Nanobody substitutions against the transcriptional repressor SdpR

The site on bacterial SdpR posed a problem of mixed chemistry: a largely helical surface where aliphatic and aromatic side chains lay among charged and polar ones. A nanobody had to cover the greasy patches without leaving polar groups buried and unpaired. All structures and outcomes here were computed, so better and worse refer to predicted interfaces and never to measured affinities.

Target sequence: MNEVFKALSDPTRRRIIQLLGHGERTAGELAASFDMTKPSMSHHFAVLKEAGLIVSRREGQQIFYALNTTVMEDVLARIWDLFGGAESKGRSDT

Starting nanobody: DVQLQASGGGSVQAGGSLRLSCVASQNLFGLPIMGWYRQVPGSQRERVALIFKTNIDYAGSVEGRFTISRDNAKNSIYLQMNNLKPEDSAVYYCRAIFLGSYWGQGTQVTVSS

This is the structural model for those sequences.
Amino acid sequence: MNEVFKALSDPTRRRIIQLLGHGERTAGELAASFDMTKPSMSHHFAVLKEAGLIVSRREGQQIFYALNTTVMEDVLARIWDLFGGAESKGRSDT
Amino acid sequence: DVQLQASGGGSVQAGGSLRLSCVASQNLFGLPIMGWYRQVPGSQRERVALIFKTNIDYAGSVEGRFTISRDNAKNSIYLQMNNLKPEDSAVYYCRAIFLGSYWGQGTQVTVSS
């Protein structure tokens, strides 16, 4: 989980995650959304992938990225626990 | 960006019911924390209800009278408001939390005594 939050500390990577919240995107589509070079964008993709926040697949010569929904659910569950206060963590009947 | 469209506000007599709806413009795979807030003039927005998957949290002032629900197939949340009181009069806003906050336009609820 610490690696996930470190990956999310960068505003570009948070924006990539937000775009992928709308569905799968190619590497080219994501890069076109930012004023950055393709090598700089590839670094961000690698950091997100190493943290497990995104997954990739190849289709021909294109790479598609998508959210790892399981990891994203875990992130949001941690945020929910903070909003619900300390007692939500300790409920054994859930 | 996600656009949230709230509807269902209106005027009712005390003891009446209303159902608010909030539709997200894009599918977020059921991931966001979503909920309802309300605001009266001169006050801060107050949390009314939050939903995340099957977890629900209500403000104490509405517990037992309001029910939040979520329909992921329609990208929507709902607030069923029963036994309305004049104190429930406010502008109601829906919110989605997904690495940031998205807010809907308000919908006015007015409860007459």
């Amino acid at each position: 989980m610490n690696e996930v939050f470190k990956a999310l500390s960068d505003p570009t990577r948070r924006r990539i995650i937000q775009l992928l919240g709308h569905g799968e995107r190619t590497a080219g589509e994501l890069a076109a959304s930012f004023d950055m070079t393709k090598p700089s964008m590839s670094h961000h993709f690698a950091v997100l992938k190493e943290a497990g926040l995104i997954v990739s697949r190849r289709e021909g010569q294109q790479i598609f990225y998508a959210l790892n929904t399981t990891v994203m659910e875990d992130v949001l569950a941690r945020i929910w626990d903070l909003f619900g206060g300390a007692e939500s963590k300790g409920r054994s009947d859930t | 960006d996600v656009q949230l469209q709230a509807s269902g506000g209106g005027s009712v007599q005390a003891g009446g019911s209303l159902r608010l709806s909030c539709v997200a413009s894009q599918n977020l795979f059921g991931l966001p924390i979503m909920g309802w807030y309300r605001q009266v003039p001169g006050s801060q927005r107050e949390r009314v209800a939050l939903i995340f998957k099957t977890n629900i949290d209500y403000a104490g002032s509405v517990e037992g009278r309001f029910t939040i629900s979520r329909d992921n197939a329609k990208n929507s949340i709902y607030l069923q408001m029963n036994n309305l009181k004049p104190e429930d009069s406010a502008v109601y806003y829906c919110r989605a939390i997904f690495l940031g906050s998205y807010w809907g336009q308000g919908t006015q609820v007015t409860v007459s005594s």

Residues were numbered sequentially along each chain, without an antibody numbering scheme. Substitutions were always in the binder, and each design was built on the current lead, initially the starting nanobody.

1. The first substitution was p.Asp57Asn, in CDR2, where the aspartate lay against target Trp80. It was predicted to improve binding, and the design became the current lead. Asn57 kept that contact, and binder Leu31 reached target Thr69. A neutral amide probably cost less than a carboxylate to shield from water beside the indole.

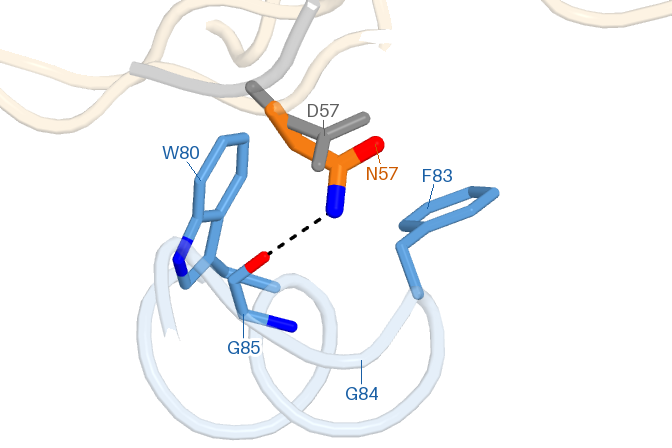
The p.Asp57Asn site with target Trp80 and Phe83; in close-ups the old side chain is gray, the new one orange and target residues blue. Only one of the repeated predictions is pictured each time, with dashes for its possible hydrogen bonds; a bond that most other predictions lack is treated as absent in the text.

2. Next came p.Phe52Met, replacing a CDR2 ring that packed against target Leu76, Ala77 and Trp80. The result was a looser predicted binder than the current lead. No reliable bound arrangement emerged, so new contacts could not be read. A flexible thioether may have been a poor substitute for a flat, rigid ring.

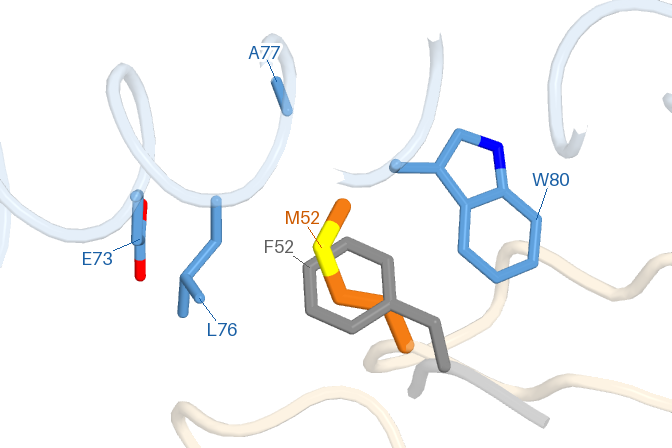
The p.Phe52Met site with target Leu76, Ala77 and Trp80.

3. In p.Leu28Phe/p.Phe52Leu, CDR1 exchanged a leucine resting on target Gly21, while CDR2 gave up its ring on Leu76, Ala77 and Trp80. Compared with the current lead, the design showed a loss of predicted affinity. Its placement on the target was uncertain. Losing Phe52 was a plausible cause, but the two substitutions were not separated.

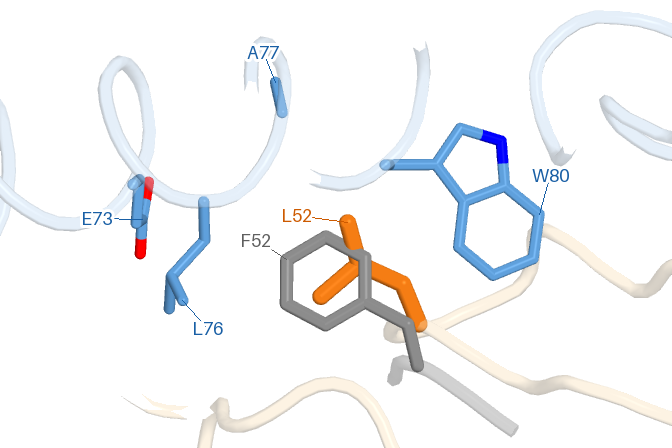
The p.Phe52Leu site with target Leu76, Ala77 and Trp80.

4. The pair p.Leu31Met/p.Leu50Ile altered CDR1 Leu31, which touched target Thr69 and Glu73, and CDR2 Leu50, which touched Trp80 and Phe83. Affinity was estimated to be lower than the current lead's. Met31 only grazed Leu76, Ile50 kept Trp80 alone, and binder Asp1 lost its salt bridge to target Arg15. New contacts from binder Phe29 and Arg47 apparently did not compensate.

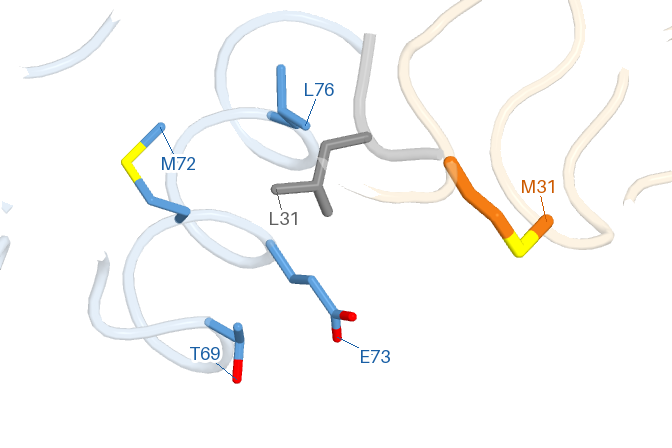
The p.Leu31Met site with target Thr69, Glu73 and Leu76.

5. With p.Leu99Trp, an indole replaced the CDR3 leucine nestled against target Leu8, Ile17 and Met72. Predicted affinity sank far below the current lead's. The model gave no trustworthy complex, perhaps because the larger side chain fitted this hydrophobic patch poorly.

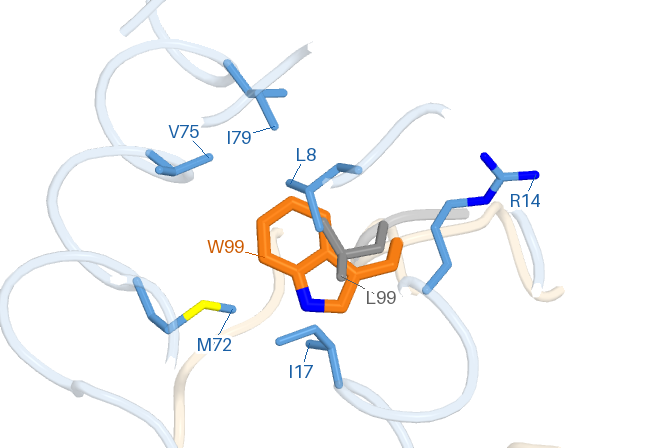
The p.Leu99Trp site with target Leu8, Ile17 and Met72.

6. The design bearing p.Leu28Tyr changed only the CDR1 leucine on target Gly21. It outperformed the current lead in the predictions and replaced it. Tyr28 covered both Gly21 and His22 and hydrogen-bonded to the histidine. Glycine leaves its backbone exposed, which probably suited a broad ring with a polar tip.

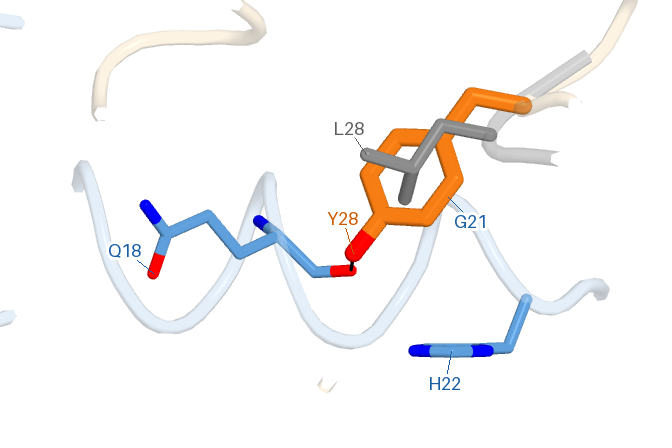
The p.Leu28Tyr site with target Gly21 and His22.

7. The substitution p.Leu50Thr put a small polar residue where leucine had met target Trp80 and Phe83. It was expected to worsen binding. Thr50 retained only Trp80, although binder Asn57 gained a hydrogen bond to the backbone of target Gly84. Threonine, like isoleucine, branches at the beta carbon, a shape that may have been awkward here.

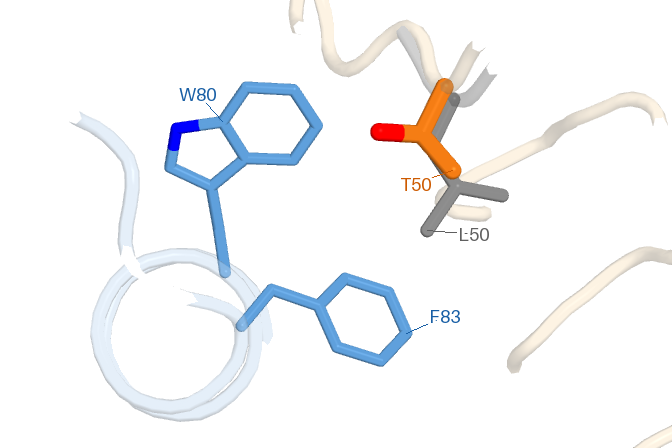
The p.Leu50Thr site with target Trp80 and Phe83.

8. Under evaluation next was p.Ile56Thr, at a CDR2 position that only brushed target Trp80. The design was modelled as about as tight a binder as the current lead, which stayed. Thr56 was equally peripheral, so its polarity probably mattered little.

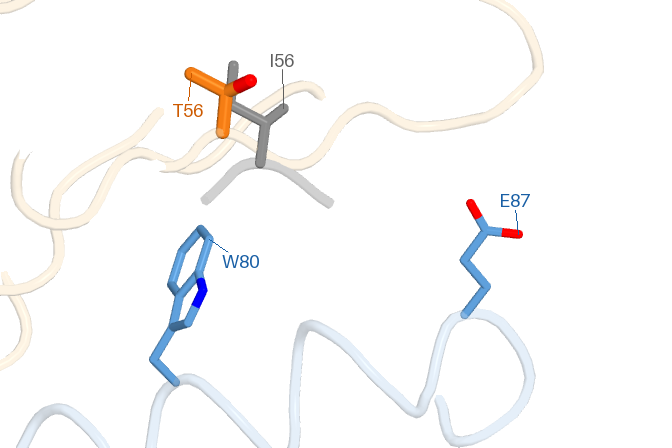
The p.Ile56Thr site with target Trp80 and Glu87.

9. The substitution p.Tyr28Ser removed the ring that covered target Gly21 and His22 and hydrogen-bonded to the latter. Against the current lead, it brought a large loss of computed affinity. Ser28 scarcely reached either residue, while binder Phe29 left target Leu67 and binder Leu99 left Met72. A hydroxyl without the ring's reach and surface seemed insufficient.

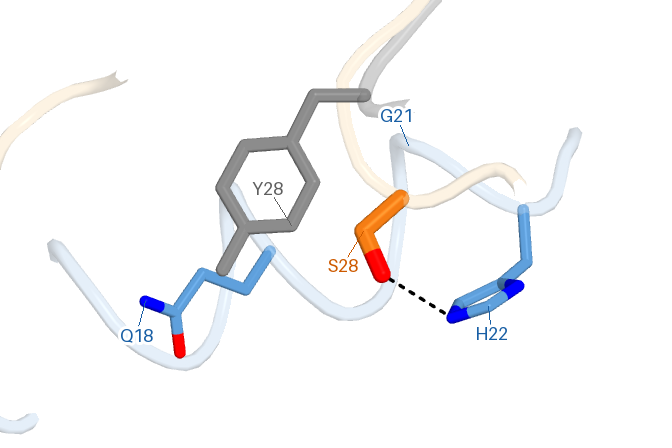
The p.Tyr28Ser site with target Gly21 and His22, the old binder laid onto the new pose.

10. With p.Leu50Gly, the side chain touching target Trp80 and Phe83 was removed altogether. Affinity was estimated to be close to that of the current lead, which was retained. Gly50 made only glancing contact with Trp80. Leucine's packing thus looked dispensable, and lost contact alone could not explain the threonine result.

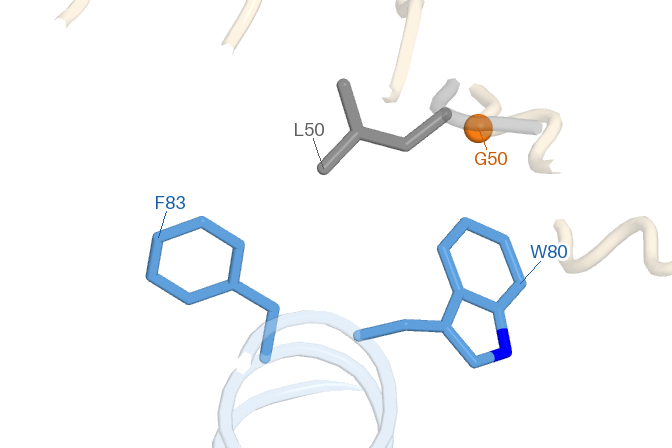
The p.Leu50Gly site with target Trp80 and Phe83.

11. The CDR1 pair p.Asn27Arg/p.Pro32Leu replaced an asparagine with no stable target contact and a proline that skimmed target Leu76. Predicted affinity rose far above the current lead's, and both substitutions were carried forward. Arg27 lay against target His22 and Gly23, while Leu32 had no lasting contact. The backbones of Arg27 and binder Tyr28 both hydrogen-bonded to the Gly21 backbone, and Tyr28 left His22. The loop appeared to have reseated, whether through arginine's reach, release of proline's constraint, or both.

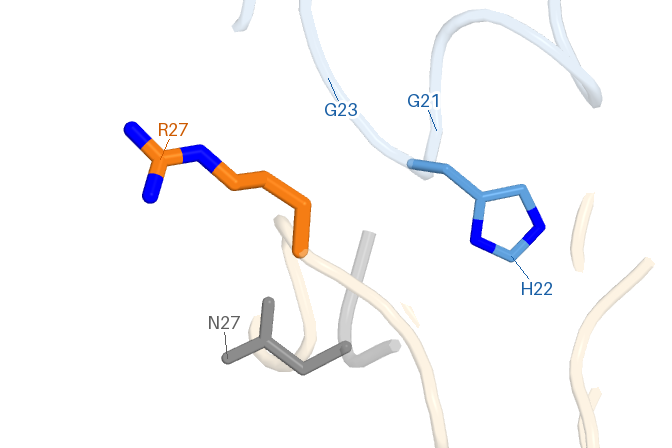
The p.Asn27Arg site with target Gly21, His22 and Gly23, the old binder laid onto the new pose.

12. The design bearing p.Asn55Asp placed a charge where a CDR2 amide rested on target Trp80. It underperformed the current lead in the predictions. Asp55 still touched the indole, but the backbones of binder Phe98 and Leu99 lost their hydrogen bonds to target Gln18. As at position 57, a carboxylate beside Trp80 was probably costly.

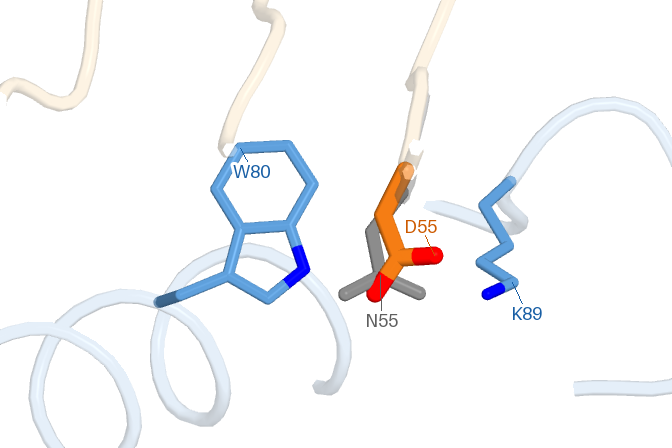
The p.Asn55Asp site with target Trp80 and Lys89.

13. In CDR3, p.Phe98Tyr/p.Gly100His changed a ring contacting target Ile17, Gln18, Gly21, Met72 and Leu76, and a glycine at the fringe of Gln18. The pair was expected to weaken binding. Tyr98 hydrogen-bonded to the Ile17 backbone and His100 to Gln18, but the backbone bonds from binder positions 98 and 99 to Gln18 disappeared. Side-chain bonds seemed a poor exchange, though neither substitution was tested alone.

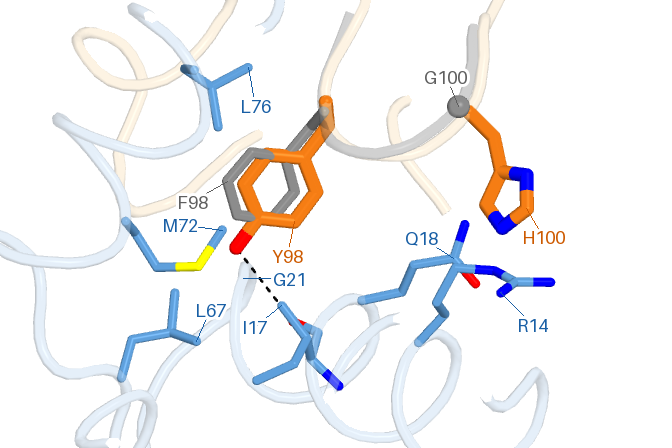
The p.Phe98Tyr/p.Gly100His sites with target Ile17, Gln18, Met72 and Leu76.

14. The next design, p.Phe52His/p.Ile56Thr, altered the ring on target Leu76, Ala77 and Trp80 and the isoleucine at the edge of Trp80. It was a far looser predicted binder than the current lead. Both new residues kept the same neighbours, but binder Tyr28 and Phe98 lost backbone bonds to target Gly21 and Gln18, respectively. Since p.Ile56Thr alone had been neutral on an earlier lead, the polar imidazole on a hydrophobic patch was the likelier cause.

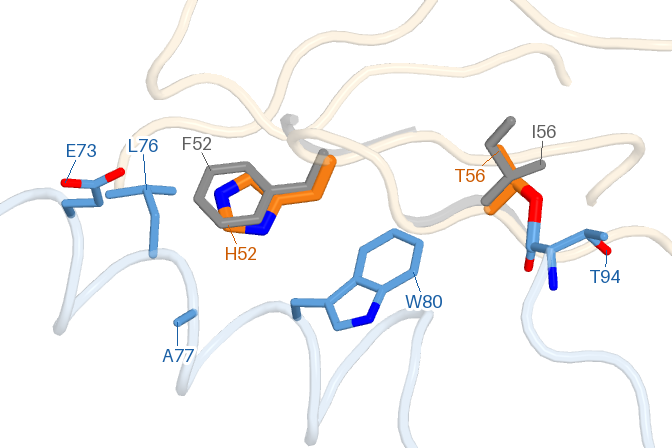
The p.Phe52His/p.Ile56Thr sites with target Leu76, Ala77 and Trp80.

15. The CDR3 pair p.Arg95Lys/p.Ile97Tyr replaced an arginine barely reaching target Phe83 and an isoleucine packed against it. The design showed a gain in predicted affinity and became the current lead. Lys95 made no persistent contact, whereas Tyr97 settled on target Leu76 and Ile79. Aromatic cover of that aliphatic surface plausibly helped, but its contribution was not isolated.

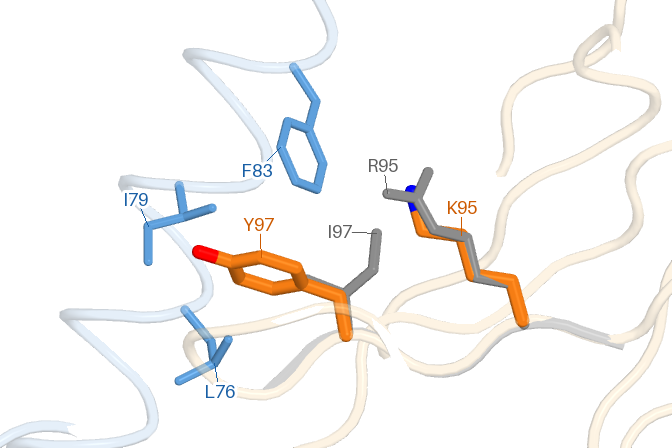
The p.Arg95Lys/p.Ile97Tyr sites with target Leu76, Ile79 and Phe83.

16. With p.Arg27Asn/p.Tyr28Leu, two CDR1 positions reverted to their starting residues. Arg27 had touched target His22 and Gly23, and Tyr28 had touched Gly21, Leu67 and Thr69. Affinity was estimated to be lower than the current lead's. Asn27 disengaged, Leu28 kept only Gly21, and both backbone bonds to that glycine were gone. Binder Leu32 was still present, so it apparently could not hold this arrangement alone.

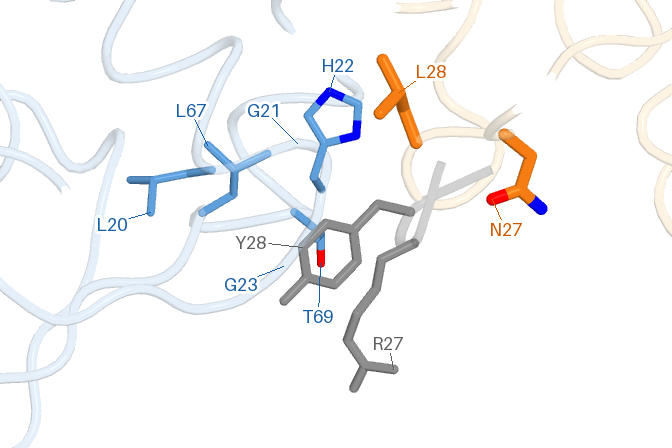
The p.Arg27Asn/p.Tyr28Leu sites with target Gly21, His22, Leu67 and Thr69.

17. The substitution p.Asn57Gln lengthened the amide lying on target Trp80. Predicted affinity stayed about level, and the current lead stood. Gln57 kept the contact, and binder Arg47 packed against target Glu87. Neutrality seemed to matter more here than length.

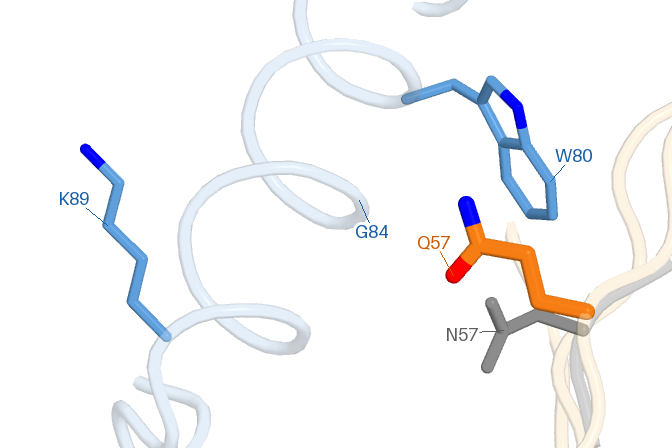
The p.Asn57Gln site with target Trp80 and Gly84.

18. The substitution p.Leu99Trp was revisited, with the leucine now against target Leu8, Arg14 and Ile17 and its backbone bonded to Gln18. The design underperformed the current lead in the predictions. Trp99 kept those contacts and added Met72, Val75, Leu76 and Ile79, while binder Ile33 lost Leu76. The extra packing did not explain the outcome, although crowding was possible.

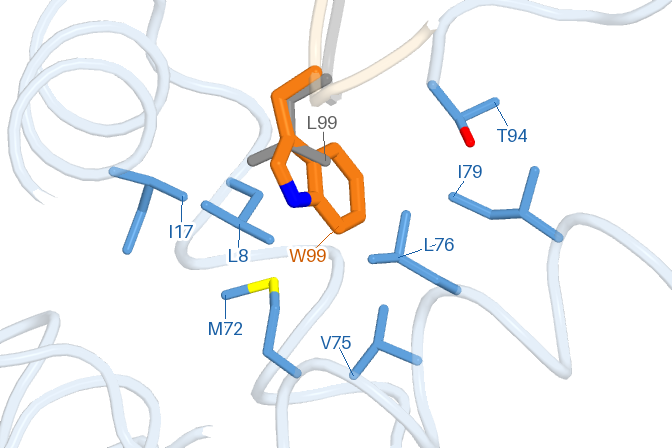
The p.Leu99Trp site with target Leu8, Ile17, Met72 and Ile79.

19. The substitution p.Leu31Phe enlarged the CDR1 side chain on target Met72 and Glu73. It was predicted to worsen binding and was not kept. Phe31 additionally reached Leu67 and Thr69, but binder Arg27 lost target Gly23. The ring may have nudged the loop out of place.

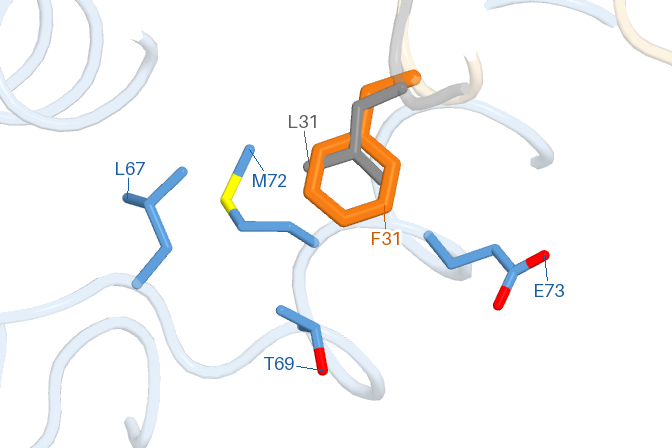
The p.Leu31Phe site with target Leu67, Thr69, Met72 and Glu73.

The best design overall was design 15, carrying p.Asn27Arg/p.Leu28Tyr/p.Pro32Leu/p.Asp57Asn/p.Arg95Lys/p.Ile97Tyr. It was predicted to bind far better than the starting nanobody, with a confidently modelled interface.

Final nanobody: DVQLQASGGGSVQAGGSLRLSCVASQRYFGLLIMGWYRQVPGSQRERVALIFKTNINYAGSVEGRFTISRDNAKNSIYLQMNNLKPEDSAVYYCKAYFLGSYWGQGTQVTVSS

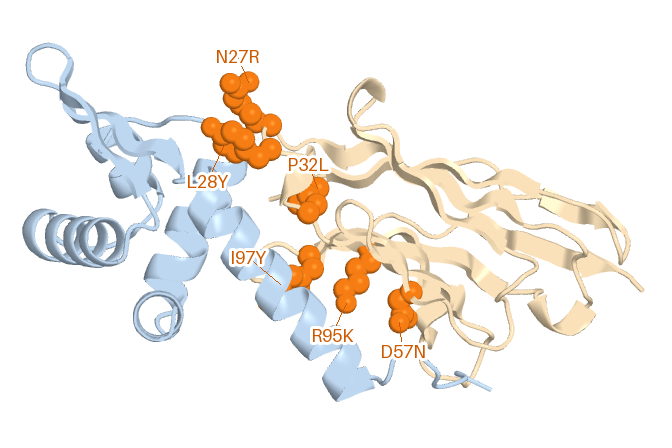
The final complex, with the target pale blue, the binder pale orange and side chains differing from the start as orange spheres.

The predictions favored a hydrophobic centre with precisely placed polar edges. On target Leu76, Ala77 and Trp80, they favored phenylalanine at binder position 52, with neutral amides at 55 and 57. Binder Tyr97 covered target Leu76 and Ile79, while Phe98 and a compact Leu99 met Ile17 and bonded to Gln18 through their backbones. Around target Gly21, the preferred CDR1 combined Arg27, a large aromatic Tyr28 and Leu32, with Leu31 on Met72 and Glu73. Binder Asp1, Arg47 and Lys53 formed salt bridges to target Arg15, Glu87 and Glu73, respectively, but were never varied.

Binder position 56 tolerated threonine, and position 50 tolerated glycine. The predictions argued against carboxylates beside target Trp80 and, in the binder, against replacing Phe52, shrinking Tyr28, beta-branching at 50 or extra bulk at 31 and 99. They also disfavored adding contacts at the expense of the backbone hydrogen bonds to target Gln18 and Gly21.